# Reading a nanobody interface, side chain by side chain

The starting design is a nanobody modelled against the tRNA-binding domain of the phenylalanine--tRNA ligase beta subunit from Synechococcus sp.

Target: RSWAEGVVLGRILAAEPHPNADKLRVCQVDLGSEQPATIVCGAANARAGLLVPVATPGTHLPAVNLTIAKAEKRGVLSEGMICSLAELGLERASEGIHEFPPDLDLKAHPLGSDAR

Starting nanobody: QVQLQESGGGLVQPGGSLRLSCAASGFSFSDYVMSWVRQAPGEGREWVSYIFDVGDKAYYADSVKGRFTIARDNVKNTLYLLMDSLKSDDTAVYYCARQPKIIILPKNTNLLDVWGQGTQVTVSS

The predicted pose of the binder on its target:
């Protein structure tokens, strides 16, 4: 029900443990832009290669009443949020960030396009 | 021991082409984002390009975009830089360098943790 304008398709290019926080990962995410976005993510399933929904700065997520902004997370600037289905309002609860099918046709669904 | 060794530099005329190679050893090459950095005489280091392993996604400095192509061969543990349409402003020592596992500022050359010895590229008529 609660898809938000500003949630776009991204690909995780790298996901490594956060230097200052055991349960966080620092991800480099391809959003179809001229450089990757750095996004700090707390989900255990965050890993290189995944196709994921990304809420960019300025996006409001009604299901969790949250407006996404660039924010420092334990000393690393995070430039968005990688979302679970629960955060998108599509499930009551989720285990981690949503993973789109690995064979998704990126010609039909380019990175940086609406993830709905 | 972790090691990067560049080769393929030389003297070339403006408009010419060169291919640089960087042989990597002593670490799991495919686990790292790799970069090319150059340093012209009397100048600071300038980031040129970096490449992720995932999808071979690459990013370029504006000064080389459309003319240079970065590539990697994870079987041979080798990084490449294909340089076309070379100009005198491209004259520099070119270094192969490894990004740390945790990448925060990938264009910041001060954060690169392993460097090769460099290979000289000279573009002159």
């Amino acid at each position: 029900r609660s898809w938000a304008e500003g949630v776009v398709l991204g690909r995780i290019l790298a996901a490594e443990p956060h230097p200052n926080a055991d349960k966080l990962r620092v991800c480099q995410v391809d959003l179809g832009s001229e450089q990757p976005a750095t996004i700090v993510c707390g989900a255990a399933n965050a890993r290189a290669g995944l196709l994921v929904p990304v809420a960019t700065p300025g996006t409001h997520l009604p299901a969790v009443n949250l407006t996404i902004a660039k924010a420092e997370k334990r000393g690393v600037l995070s430039e968005g949020m990688i979302c679970s289905l629960a955060e998108l309002g599509l499930e009551r609860a989720s285990e981690g960030i949503h993973e789109f099918p690995p064979d998704l046709d990126l010609k039909a669904h380019p990175l940086g396009s609406d993830a709905r | 021991q972790v090691q990067l060794q560049e080769s393929g530099g030389g003297l070339v005329q403006p408009g010419g082409s060169l291919r640089l190679s960087c042989a990597a050893s002593g670490f799991s090459f495919s686990d790292y984002v790799m970069s090319w950095v150059r340093q012209a005489p009397g100048e600071g280091r300038e980031w040129v390009s970096y490449i992720f392993d995932v999808g071979d996604k690459a990013y370029y400095a504006d000064s080389v975009k459309g003319r240079f192509t970065i590539a990697r061969d994870n079987v041979k543990n080798t990084l490449y830089l294909l340089m076309d349409s070379l100009k005198s402003d491209d004259t520099a020592v070119y270094y192969c360098a490894r990004q740390p596992k945790i990448i925060i500022l990938p264009k910041n050359t001060n954060l690169l943790d392993v460097w090769g010895q460099g290979t000289q590229v000279t573009v002159s008529s």

Residues are numbered sequentially along each chain, without an antibody scheme. The nanobody's CDR2 gathers F52, V54, K57 and Y59 around L13, on a target strand, while CDR3 reaches target P19, Q28 and Q35. Every structure and binding outcome here is computed, with no measurement behind it.

Each step mutates the incumbent, the best design so far.

## CDR2 and the edge of CDR3

Step 1. Nanobody K57 lies against target L13 and forms a salt bridge with D30, while Y59 covers target L13, E34, Q35 and P36. What does K57H+Y59E do?

Prediction: Computed binding drops sharply, and no reliable pose emerges. Removing a positive charge and adding a negative one near acidic D30 and E34 probably hurts, though the two mutations cannot be judged separately.

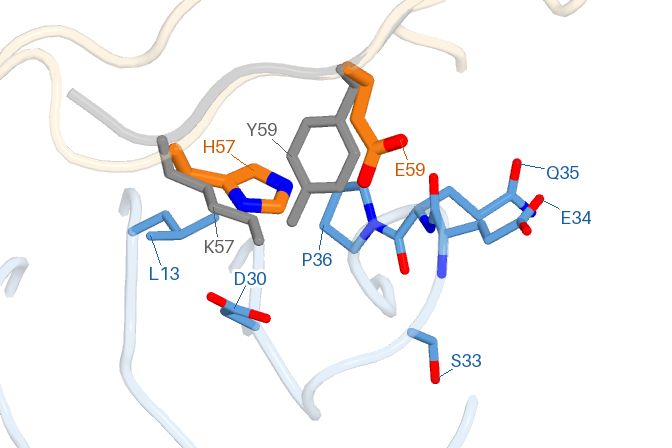
K57H+Y59E overlaid on the incumbent's pose near target L13, D30 and E34, with old side chains gray, new ones orange and target residues blue. The close-ups each come from a single predicted structure, whose polar contacts are dashed; the text follows the consensus of the predictions, so the two can differ.

Step 2. S28 in CDR1 has no lasting contact with the target, and I102 in CDR3 rests on target P19. How does S28T+I102V fare?

Prediction: It outperforms the start in silico and becomes the incumbent. T28 stays out of the interface, while the shorter V102 meets target V26. Nanobody Y50 gains a hydrogen bond to Q35 and contact with P36, and K107 trades its hydrogen bond to Q35 for simple packing. Valine may let the loop settle better, but neither mutation is tested alone.

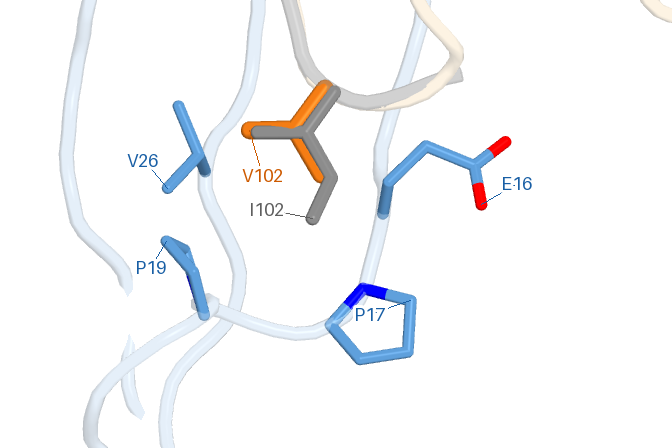
I102V beside target E16, P17, P19 and V26.

Step 3. Nanobody Y59 spans target L13 and E34 through P36. What happens with the larger ring of Y59W?

Prediction: The variant underperforms badly in silico, with no dependable placement. Tryptophan is still aromatic, so the site may need tyrosine's particular size or its hydroxyl.

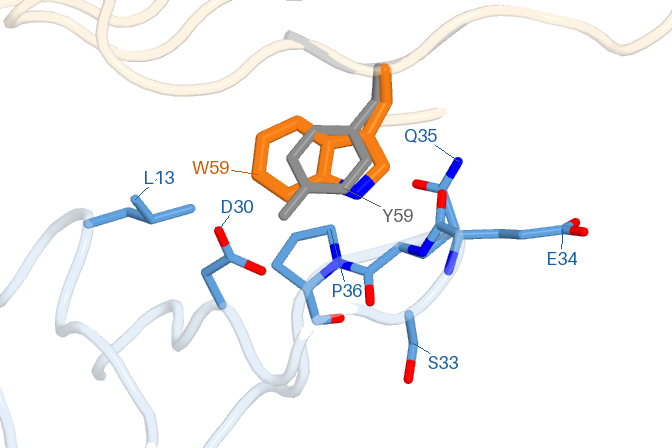
Y59W overlaid on the incumbent's pose near target L13, E34, Q35 and P36.

Step 4. N110 in CDR3 makes no consistent target contact. Does N110R matter?

Prediction: Computed binding falls steeply and the pose becomes uncertain. The contacts do not explain why.

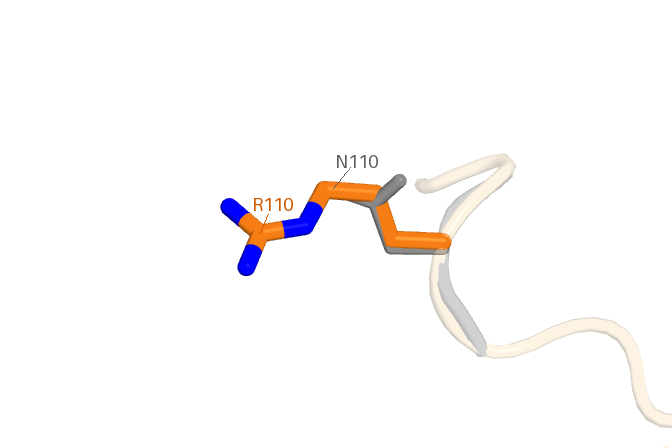
N110R overlaid on the incumbent's pose, with no target residue close enough to draw.

## Around target Q28 and the neighbouring strands

Step 5. Nanobody F52 sits among target L13, A14, Q28 and P36. What follows from F52L?

Prediction: A large loss in computed binding, with no convincing pose. Leucine remains hydrophobic but probably cannot span this patch as a flat ring does.

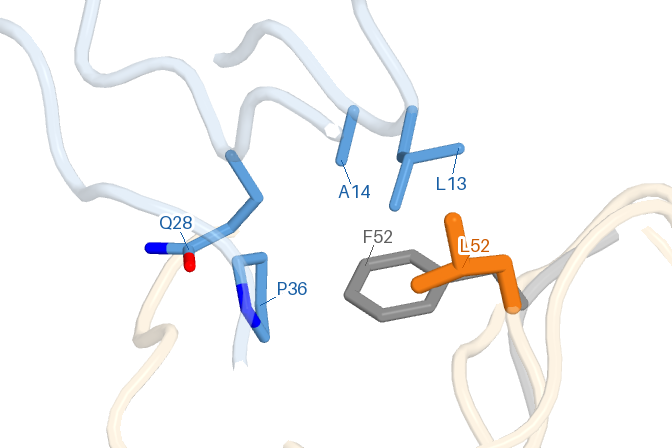
F52L overlaid on the incumbent's pose among target L13, A14, Q28 and P36.

Step 6. Nanobody I103 leans on target Q28 and makes a backbone hydrogen bond to it. How does I103N compare?

Prediction: It falls far behind in silico. N103 has no stable contact, and neighbouring V102 loses target V26. The branched, nonpolar side chain may be what positions the backbone for its bond.

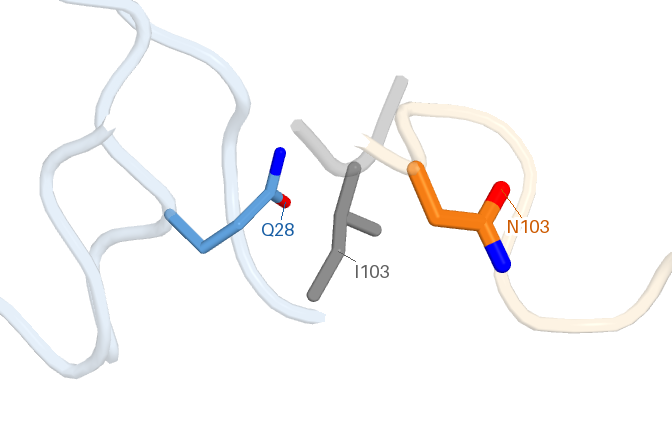
I103N beside target Q28.

Step 7. Nanobody K101 only grazes target E16. What does K101W bring?

Prediction: Computed binding goes far down, leaving the placement unresolved. Added bulk or lost attraction to the glutamate could be responsible.

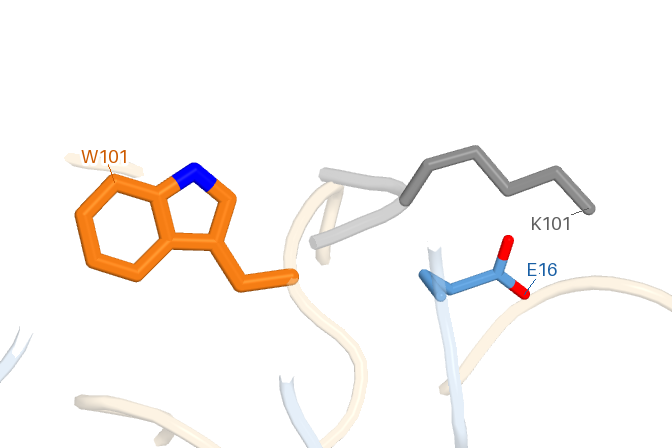
K101W overlaid on the incumbent's pose near target E16.

Step 8. Nanobody I104 nestles against target V76. What about I104H?

Prediction: It underperforms by a wide margin in silico and yields no trustworthy pose. Polar histidine is probably a poor partner for valine's methyl groups.

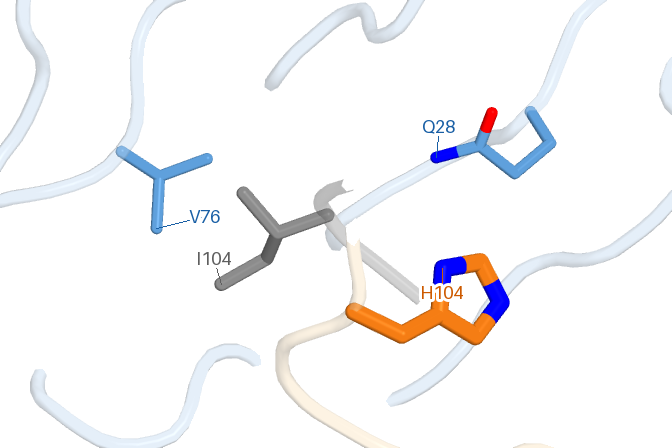
I104H overlaid on the incumbent's pose near target Q28 and V76.

## The lysines facing target D30, E16 and Q35

Step 9. Nanobody K57 touches target L13 and pairs with D30. How does K57R, which keeps the charge, perform?

Prediction: Computed binding plunges, and no clear pose remains. Charge alone seems insufficient, and arginine's broad tip may not fit where lysine's does.

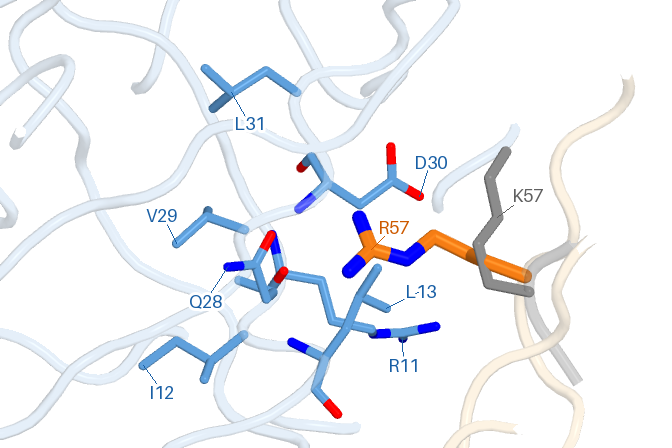
K57R overlaid on the incumbent's pose near target R11, L13 and D30.

Step 10. Back at the light contact between nanobody K101 and target E16, what does K101S do?

Prediction: The result is far worse in silico, with no settled pose. Since small and large replacements both suffer, lysine's charge or reach likely matters more than its slight contact suggests.

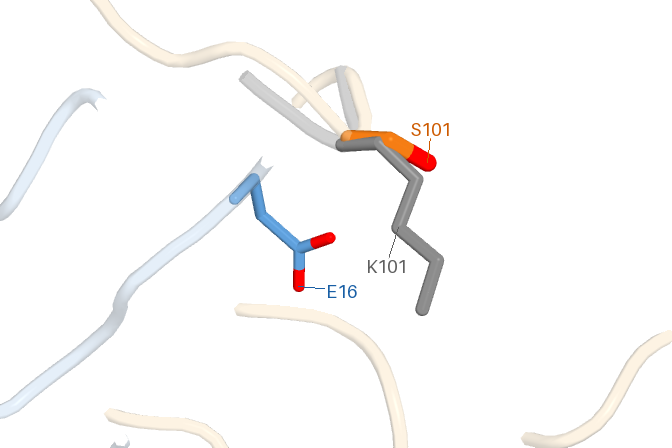
K101S overlaid on the incumbent's pose near target E16.

Step 11. Nanobody K107 lies against target Q35. Where does K107T lead?

Prediction: Computed binding goes up, and the mutation is carried forward. T107 only brushes Q35, so added contact does not explain the gain. A shorter, less flexible side chain may be easier to accommodate.

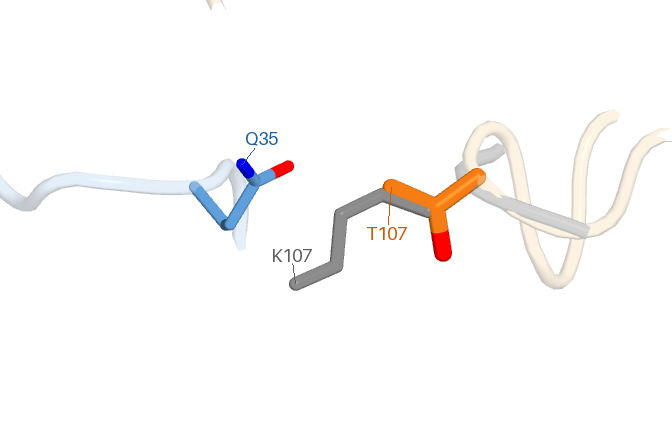
K107T beside target Q35.

## The flanks at target V76 and R11

Step 12. In the incumbent, I104 touches target V76 and makes a backbone hydrogen bond to T38. What is the effect of I104W?

Prediction: Computed binding goes down. W104 contacts target Q28 and hydrogen-bonds to it, but gives up V76 and T38. Together with I104H, this suggests that a compact aliphatic side chain fits better than a ring.

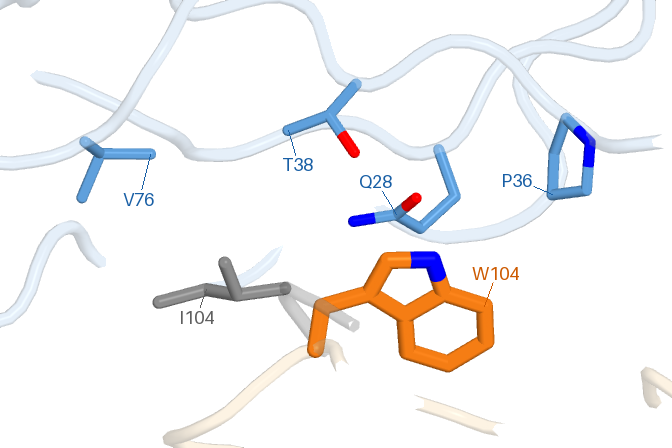
I104W among target Q28, P36, T38 and V76.

Step 13. G55 in CDR2 has no regular partner on the target. What changes with G55E?

Prediction: This variant outperforms the incumbent in silico and replaces it. E55 lies against target R11. Their opposite charges plausibly help, although no salt bridge is seen.

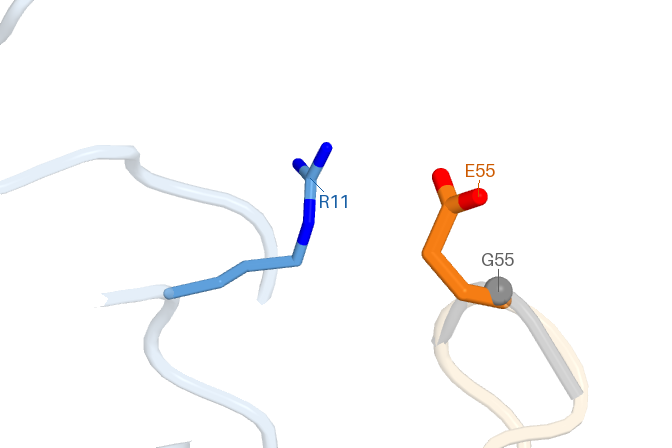
G55E beside target R11.

## Target Q35 and P36, and the patches at L13 and V26

Step 14. Nanobody Y50 hydrogen-bonds to target Q35 and rests on P36, while K57 engages L13 and D30. How does Y50R+K57S do?

Prediction: It underperforms heavily in silico. R50 finds no lasting contact, and S57 keeps L13 but loses the salt bridge. Nanobody Y59 gains a hydrogen bond to D30, yet F52 loses A14, V102 loses V26 and I104 loses its bond to T38. The interface appears to shift, and either mutation could contribute.

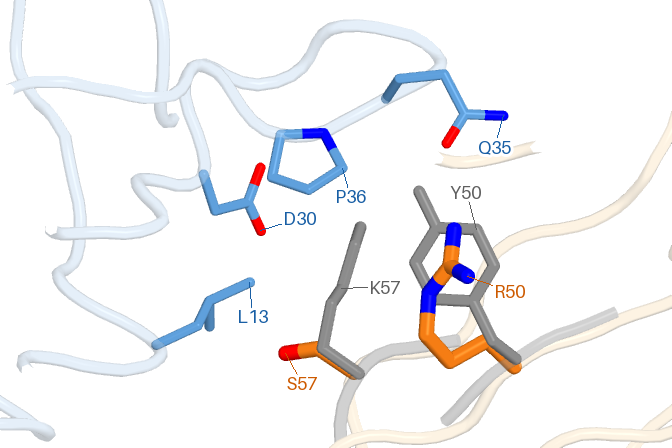
Y50R+K57S near target L13, D30, Q35 and P36.

Step 15. What if Y50T alone replaces the nanobody's ring at target Q35 and P36?

Prediction: Computed binding is much lower. T50 has no steady contact, F52 loses target A14 and P36, and V102 moves from V26 to A14, while nanobody L105 picks up P36. Both variants at position 50 suggest that tyrosine helps keep the loops aligned on the target.

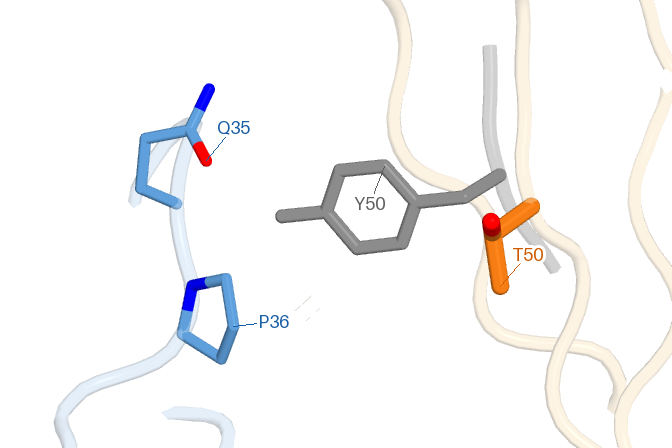
Y50T beside target Q35 and P36.

Step 16. Nanobody V54 contacts target L13 and A48, and V102 now contacts E16 and V26. What comes of V54S+V102F?

Prediction: The pair trails far behind in silico, without a credible pose. Serine may give up hydrophobic contact and phenylalanine may crowd its site, but their effects are not separated.

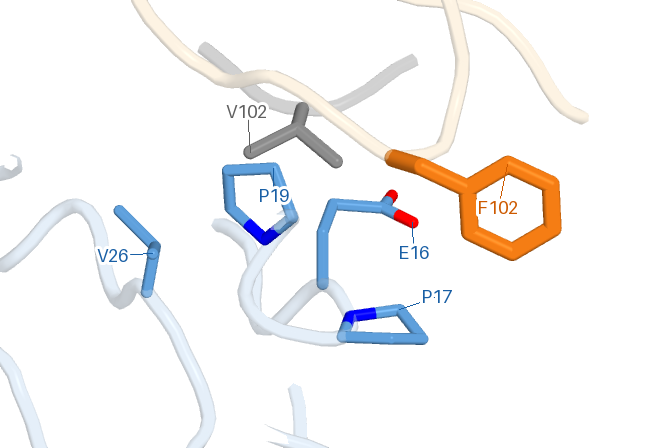
V102F overlaid on the incumbent's pose near target E16, P17, P19 and V26.

## The whole interface

The best design carries S28T+G55E+I102V+K107T. It far outperforms the start in silico, and its interface is predicted with confidence.

Final nanobody: QVQLQESGGGLVQPGGSLRLSCAASGFTFSDYVMSWVRQAPGEGREWVSYIFDVEDKAYYADSVKGRFTIARDNVKNTLYLLMDSLKSDDTAVYYCARQPKVIILPTNTNLLDVWGQGTQVTVSS

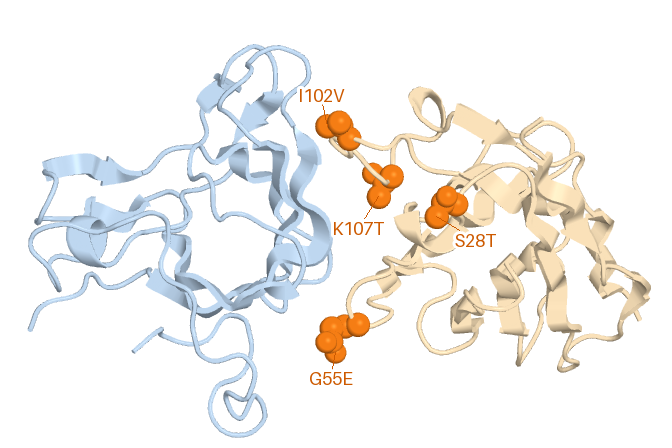
The final complex, with the target pale blue, the nanobody pale orange and side chains that differ from the start as orange spheres.

In CDR2, the predictions favor aromatic side chains of particular shapes: Y50 at target Q35 and P36, and F52 and Y59 across L13 and P36. Nonpolar V54 adds contact with L13 and A48. In CDR3, they favor compact, branched hydrophobics: V102 at target E16 and V26, I103 at Q28 and I104 at V76, with backbone hydrogen bonds to Q28 and T38.

Around this core, the favored charges are complementary, with nanobody K57 at target D30, K101 near E16 and E55 against R11. Framework K65 also pairs with target E34, which has the like-charged nanobody D62 nearby, though neither framework position is varied. At position 107, threonine is preferred to lysine.

The predictions argue against resizing the aromatics, putting polar or bulky residues into the CDR3 hydrophobic run, and replacing K57, even with arginine. They also counsel care at K101 and N110, where little or no target contact does not make a mutation safe.